Shaping a nanobody against ZapA

The helical site on cell division protein ZapA poses a chemical problem: greasy methionines, valines and leucines lie among aspartates and glutamates, so covering the nonpolar surface also crowds charged groups that are comfortable in water. The binder here is a nanobody. Every structure and binding effect described is computed, not measured.

Target: MAEVTVRVNNKPYTVGCADGQEGRVQELARLFDEHVEMVVGDVGSIGEVRLFLMAALLMIDEMQDLKVQLEEQQSATARMSAGAHEMERRAAFAITDAAERLEKLVADKA

Starting nanobody: QVQLQESGGGLVQAGGSLRLSCTVSGRTYDNLVMGWFRQAAGKGREFVAAMEWRTDRTYHTDSVKGRFTISKDSAKNTMYLQMNSLKPEDTAVYYCAHSLFIWFILSGSDLANWGQGTQVTVSS

A model of the two together, with the target as the first chain:
């Protein structure tokens, strides 16, 4: 078990982590600190606990919006694929029908 | 920091229309929420309408729903409030505001920065 010191809102915090995960924890803390900075810029100086809660709420709100966007894109892709397959089927049928009509025309003149 | 500048207020007859503008500058975020508030003489500041910049989701207080439309022009970094069918009760100073959180905009609490305001006067 390892420990890593991260800085959030210009203060140090010690976080325990699995061996080899120190770099990952540092990067996650940096990203969290970015959101903390955004909140400080929006609401000014507030207590540390409330500040971190609001940063967490901002991240969760962002995540919920991304989940909705992902679902919408997945649905749109499925509809486009289905539409493309239907168009392909209709085109194939039309080509076959046209070929059959031409064959009959040629045969009648023979 | 986000900076805001309102314009477009004026005097209009009841039933008329105005369009307010709020130009946004400075550091912006995808999570930005923009809102319009108004303050009539002798009253507190009240929420009118809001827009989430990332999703284009919009919100209106009941008294303006159907009459006011909030929109944006991303190329101009400008939010608009189109006010139609104006009533004398709409007379107020209109302010724009921003937040990272829609619930702060809807409640009008914990908002740090406001514009100077633009007067809208609706005569009967």
């Amino acid at each position: 078990m390892a420990e890593v010191t991260v800085r959030v809102n210009n203060k140090p915090y010690t976080v325990g982590c699995a061996d080899g995960q120190e770099g990952r924890v540092q990067e996650l803390a940096r990203l969290f600190d970015e959101h903390v900075e955004m909140v400080v810029g929006d609401v000014g100086s507030i207590g540390e606990v409330r500040l971190f809660l609001m940063a967490a709420l901002l991240m969760i709100d962002e995540m919920q919006d991304l989940k909705v966007q992902l679902e919408e894109q997945q649905s749109a892709t499925a509809r486009m694929s289905a539409g493309a397959h239907e168009m392909e089927r209709r085109a194939a049928f039309a080509i076959t029908d046209a070929a059959e009509r031409l064959e009959k025309l040629v045969a009648d003149k023979a | 920091q986000v900076q805001l500048q309102e314009s477009g207020g004026g005097l209009v007859q009841a039933g008329g229309s105005l369009r307010l503008s709020c130009t946004v500058s400075g550091r912006t975020y995808d999570n930005l929420v923009m809102g319009w508030f108004r303050q009539a003489a002798g009253k507190g500041r009240e929420f009118v309408a809001a827009m989430e910049w990332r999703t284009d989701r919009t919100y209106h207080t009941d008294s303006v729903k159907g009459r006011f439309t909030i929109s944006k022009d991303s190329a101009k970094n400008t939010m608009y409030l189109q006010m139609n069918s104006l009533k004398p009760e709409d007379t107020a100073v209109y302010y724009c505001a921003h937040s990272l959180f829609i619930w702060f905009i809807l409640s009008g609490s914990d908002l740090a920065n406001w514009g100077q305001g633009t007067q809208v006067t609706v005569s009967s």

Numbering runs sequentially along each chain and follows no antibody scheme. Each round mutates the nanobody's binding loops (CDR1, CDR2 and CDR3), starting from the best design so far and being judged against it.

Q: In CDR3, L100 rests against target M38, V39, D42 and L58, with a backbone hydrogen bond to D42, while F101 touches target M54 and L58. Does the L100→W + F101→L variant gain or lose affinity?

A: It loses predicted affinity and cannot be placed reliably on the target. Tryptophan may be too bulky, or leucine may cover the greasy patch less well than a ring does.

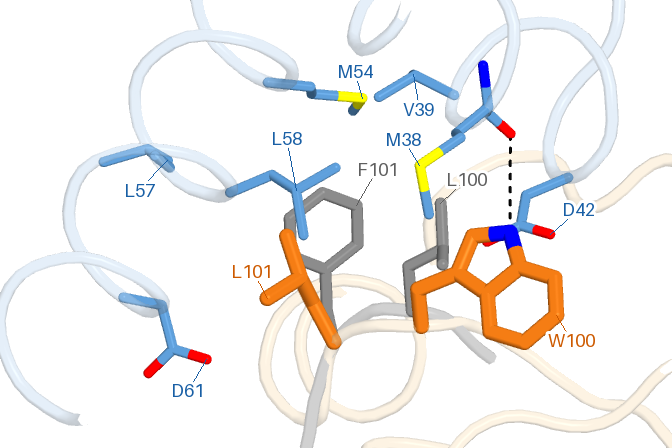
L100→W + F101→L, with old side chains gray, new ones orange, and target residues, including M38, D42, M54 and L58, blue. In every panel, a dashed line is a polar contact in that particular model; the text counts only contacts that most of the models share.

Q: Will L100→Y, replacing that same leucine on target M38, V39, D42 and L58, let the binder engage more strongly?

A: No, it is predicted to engage about as strongly, so leucine stays. Tyrosine keeps those contacts except V39. Binder R27 and Y29 gain polar links to target E37, while binder R54 loses its salt bridge to target D65, and these changes may cancel.

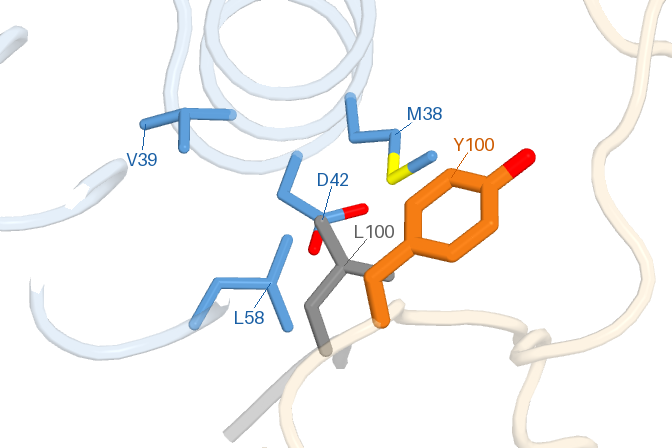
L100→Y beside target M38, V39, D42 and L58.

Q: Y29 in CDR1 lies on target M38, and R54 in CDR2 touches target E62 and forms a salt bridge with D65. Does Y29→L + R54→Y make a better or a worse binder?

A: A worse one, by prediction, with no dependable binding geometry. Removing a positive charge beside acids is a plausible cause, though the lost ring at 29 could also matter.

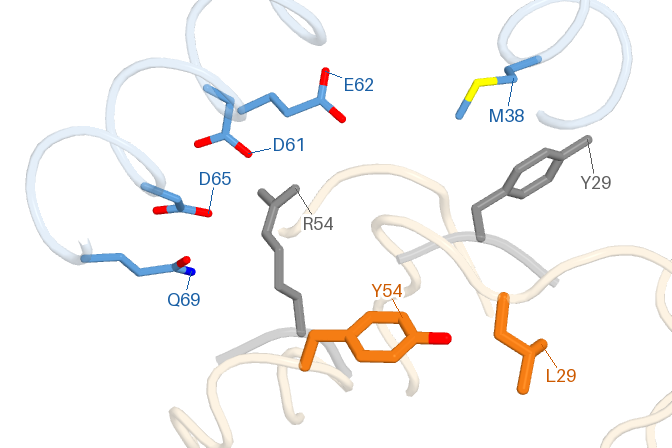
Y29→L + R54→Y laid onto the earlier pose, near target M38, E62 and D65.

Q: T55 in CDR2 only grazes target D65, and S99 in CDR3 hydrogen-bonds to target D42. How does T55→H + S99→Y bind compared with the best design so far?

A: It is predicted to bind more weakly, and its placement is uncertain. Both mutations replace small side chains with rings, either of which might crowd the interface.

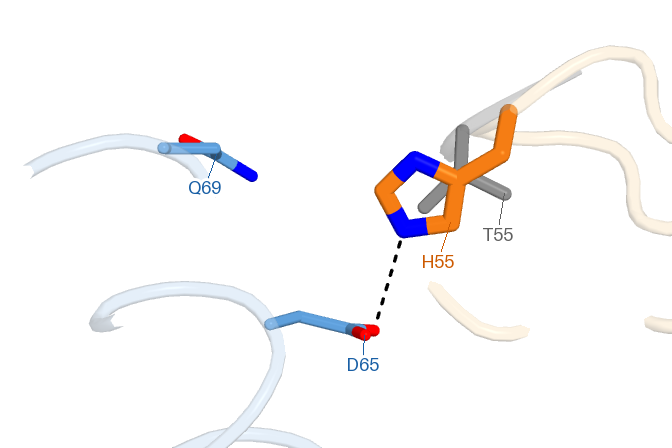
T55→H near target D65 and Q69.

Q: R54 in CDR2 forms a salt bridge with target D65, as D110 in CDR3 does with target R50. What does R54→Q + D110→I do to the interaction?

A: It loosens the modelled interaction, and no clear arrangement emerges. Neutral side chains cannot keep either charge pair, which probably contributes, but their separate costs are unknown.

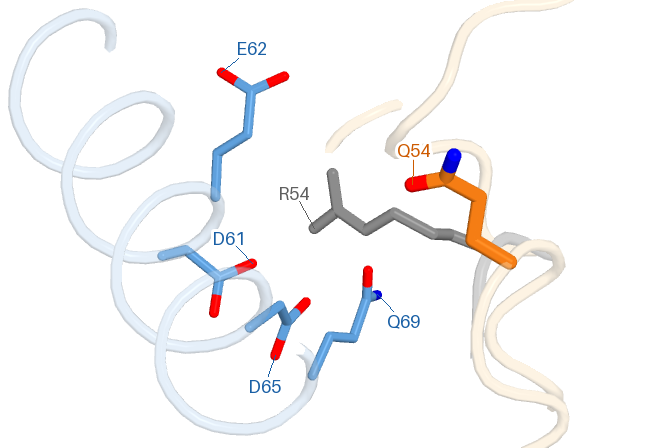
R54→Q laid onto the earlier pose, near target D61, E62, D65 and Q69.

Q: E52 in CDR2 sits near the like-charged target D65, and F104 in CDR3 leans on target M54. Does E52→R + F104→L leave affinity intact?

A: Yes, predicted affinity is about the same, and the starting design stays. R52 forms salt bridges with target D61 and D65, while L104 scarcely reaches target V43 and M54. Better charge pairing may be offset by poorer packing.

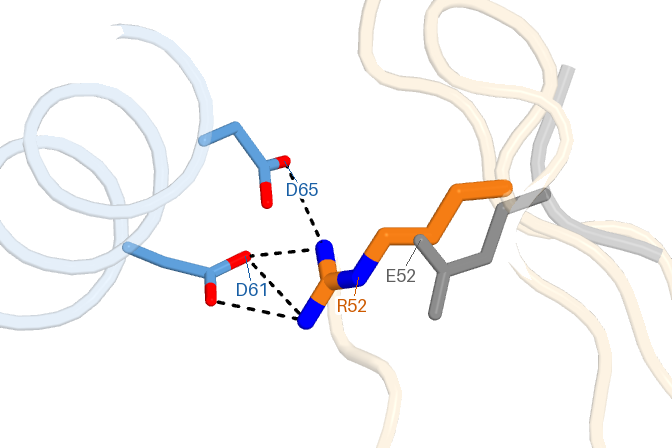
E52→R beside target D61 and D65.

Q: With only the glutamate near target D65 replaced, does the E52→R variant gain or lose affinity?

A: It gains predicted affinity and becomes the best design so far. R52 again bridges target D61 and D65, apparently turning repulsion into attraction. Binder T55 gains a hydrogen bond to target D65, and binder W103 settles against target D61. Comparison with the previous round suggests that F104→L was cancelling the benefit.

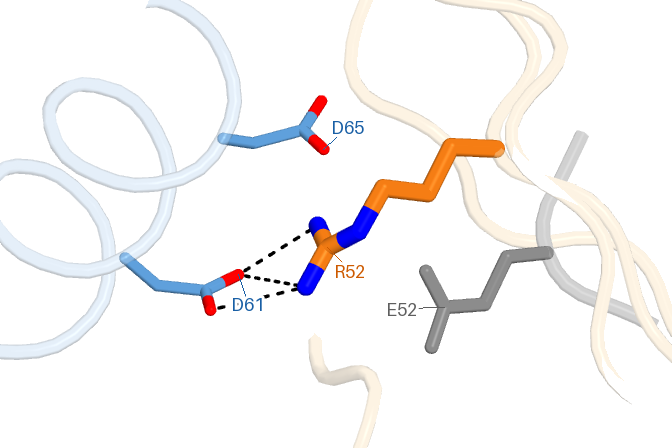
E52→R with target D61 and D65.

Q: R54 in CDR2 now lies against target L66, and S99 in CDR3 just brushes target D42. Will R54→F + S99→A let the binder engage more strongly?

A: No, less strongly in the prediction, which yields no trustworthy complex. Phenylalanine could suit a neighboring leucine, but the surroundings are acidic, so losing either the charge or the hydroxyl may hurt.

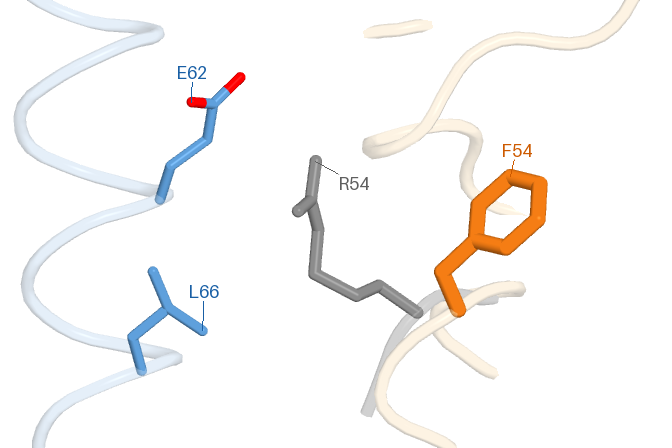
R54→F near target E62 and L66.

Q: T55 in CDR2 hydrogen-bonds to target D65 and touches Q69, while L100 in CDR3 meets target M38, D42 and L58. Does T55→S + L100→Y make a better or a worse binder?

A: A better predicted binder, and both mutations are carried forward. S55 keeps the bond to target D65. Y100 covers target M38 and L58 and makes a backbone hydrogen bond to D42, while binder Y29 gains contact with target E34 and a hydrogen bond to E37. L100→Y alone was neutral earlier, so the gain could come from serine, from the pairing, or from tyrosine fitting differently once R52 is present.

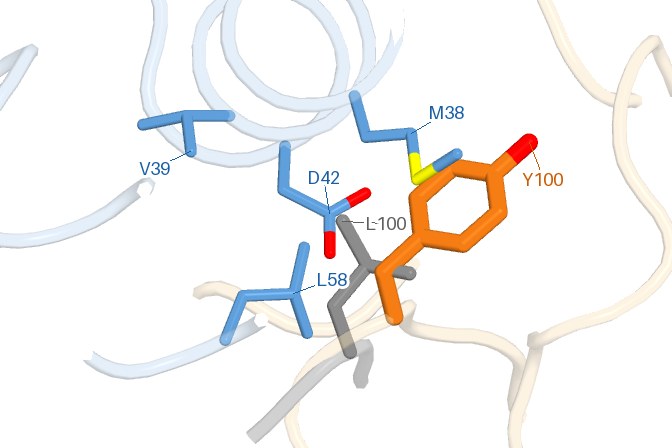
L100→Y among target M38, V39, D42 and L58.

Q: R52 in CDR2 pairs with target D61 and D65. How does the R52→D variant bind compared with the best design so far?

A: Far more weakly, according to the computation, and without a settled position. Aspartate removes the salt bridges and probably repels both target acids.

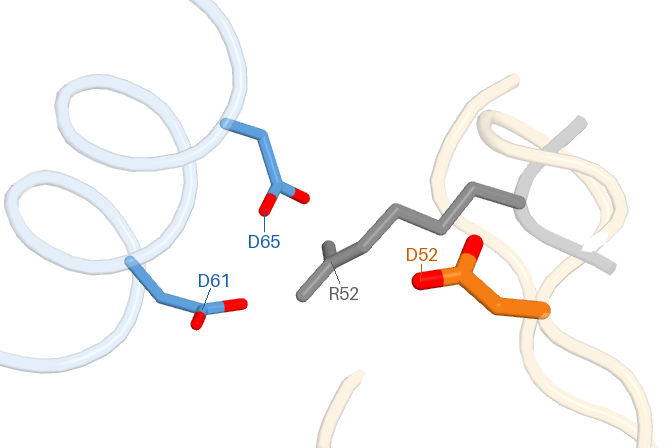
R52→D beside target D61 and D65.

Q: D110 in CDR3 has no lasting target contact in this design. What does D110→E do to the interaction?

A: Nothing notable; the predicted interaction holds, and aspartate stays. Glutamate finds no steady partner either, so a longer side chain of the same charge seems to matter little.

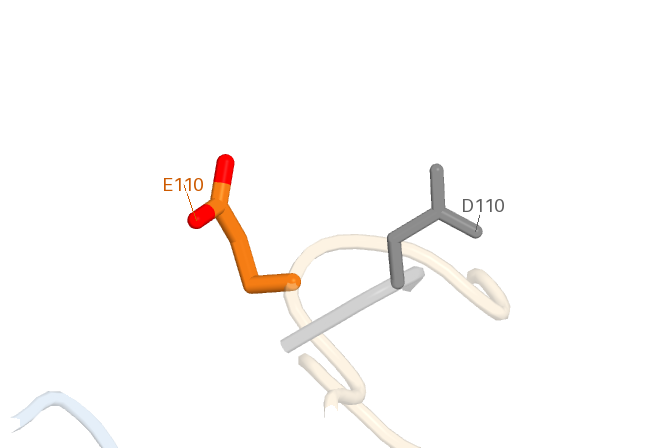
D110→E, with no target residue close enough to draw.

Q: N31 in CDR1 touches target M38 and hydrogen-bonds to E62, while R52 in CDR2 bridges target D61 and D65. Does N31→R + R52→S leave affinity intact?

A: No, predicted affinity drops sharply, and the bound arrangement is unresolved. Losing R52 is the likely cause. An arginine at 31 does not make up for it and may carry a cost of its own.

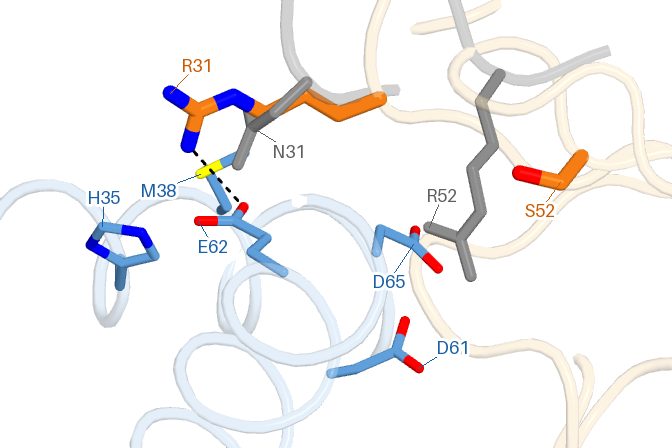
N31→R + R52→S near target H35, M38, D61, E62 and D65.

Q: R52→L puts an uncharged side chain where CDR2 pairs with target D61 and D65. Does this variant gain or lose affinity?

A: It loses a great deal of predicted affinity. L52 makes no stable contact, binder R57 leaves target V68, and binder W103 leaves target L57. Merely avoiding a negative charge at 52 seems insufficient, which points to arginine's salt bridges themselves.

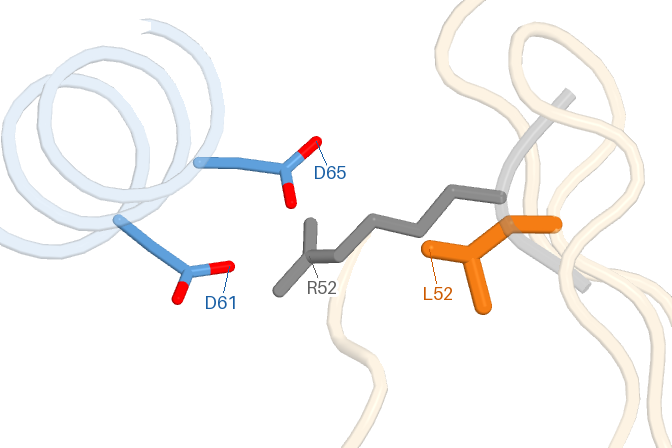
R52→L beside target D61 and D65.

Q: L32 in CDR1 has no consistent target contact, and S99 in CDR3 hydrogen-bonds to target D42. Will L32→R + S99→K let the binder engage more strongly?

A: Yes, it is predicted to engage more strongly, and both mutations are kept. K99 lies along target D42 and hydrogen-bonds to its backbone. Binder F101 gains a backbone hydrogen bond to D42, and binder R27 a salt bridge to target E37. R32 has no steady partner, so contacts do not explain any part it plays, although extra positive charge may suit this acidic surface.

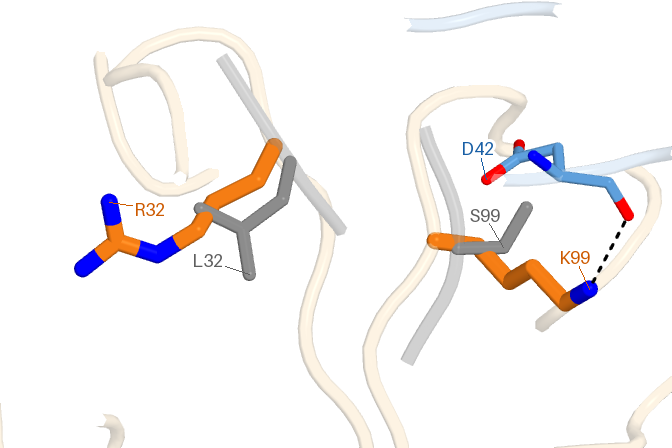
L32→R + S99→K with target D42.

Q: K99 in CDR3 rests on target D42 and bonds to its backbone, which binder F101 also adjoins while covering target V39, M54 and L58. R52 in CDR2 bridges target D61 and D65. Does R52→N + F101→H make a better or a worse binder?

A: A far worse one in the prediction, with no convincing placement. Asparagine cannot form salt bridges, and the result matches the other replacements of R52. The more polar histidine may also suit the greasy patch poorly, but its share cannot be separated.

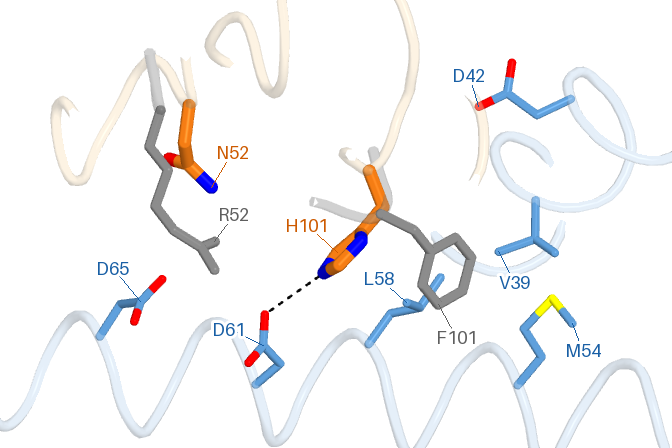
R52→N + F101→H near target V39, D42, M54, L58, D61 and D65.

Q: K99→N shortens the CDR3 side chain that reaches the backbone of target D42 and removes its charge. How does this variant bind compared with the best design so far?

A: It is predicted to bind more weakly, so lysine stays. N99 still touches target D42 but lacks the hydrogen bond, and the binder shifts. Its F101 loses the backbone bond to target D42, and its F104 leaves target D42 and V43. Since R32 is unchanged, lysine's reach or charge appears to help hold CDR3 in place.

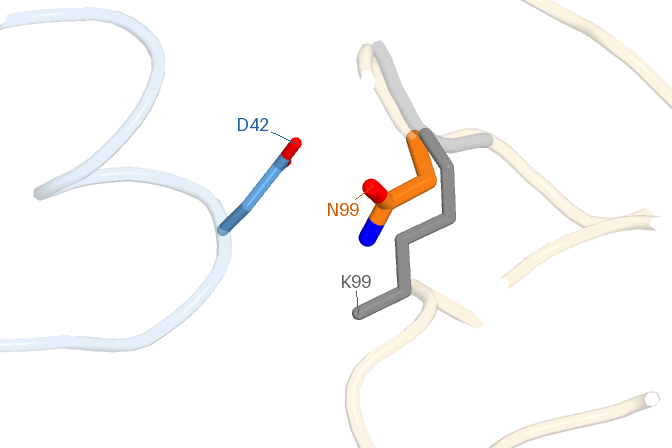
K99→N at target D42, with the old binder laid onto the new pose.

The best design overall carries L32→R + E52→R + T55→S + S99→K + L100→Y and is predicted to bind far better than the starting nanobody.

Final nanobody: QVQLQESGGGLVQAGGSLRLSCTVSGRTYDNRVMGWFRQAAGKGREFVAAMRWRSDRTYHTDSVKGRFTISKDSAKNTMYLQMNSLKPEDTAVYYCAHKYFIWFILSGSDLANWGQGTQVTVSS

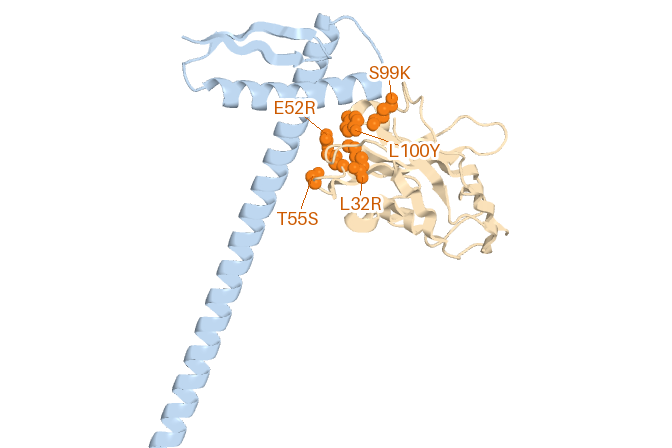
The whole final complex, with the target pale blue, the binder pale orange, and side chains that differ from the start as orange spheres.

The predictions favor positive side chains placed at the target's acids, with aromatic rings over its greasy patch. The clearest preference is arginine at binder position 52, paired with target D61 and D65. Nearby, binder R54 pairs with target E62, while binder R57 and the small hydroxyl of S55 engage target D65. In CDR1, R27 and Y29 hold target E37, and N31 bonds to target E62.

In CDR3, the predictions favor lysine over asparagine at 99 and phenylalanine over leucine at 104. Binder Y100, F101 and F104 together cover target M38, V39, V43, M54 and L58, and backbone hydrogen bonds fasten the loop to target D42. Leucine and tyrosine at 100 are comparable where tested alone, as are aspartate and glutamate at 110.

Above all, the predictions argue against an acidic or neutral residue at 52. More tentatively, because these mutations came in pairs, they also discourage removing the charge at 54, placing tryptophan at 100, or giving up phenylalanine at 101.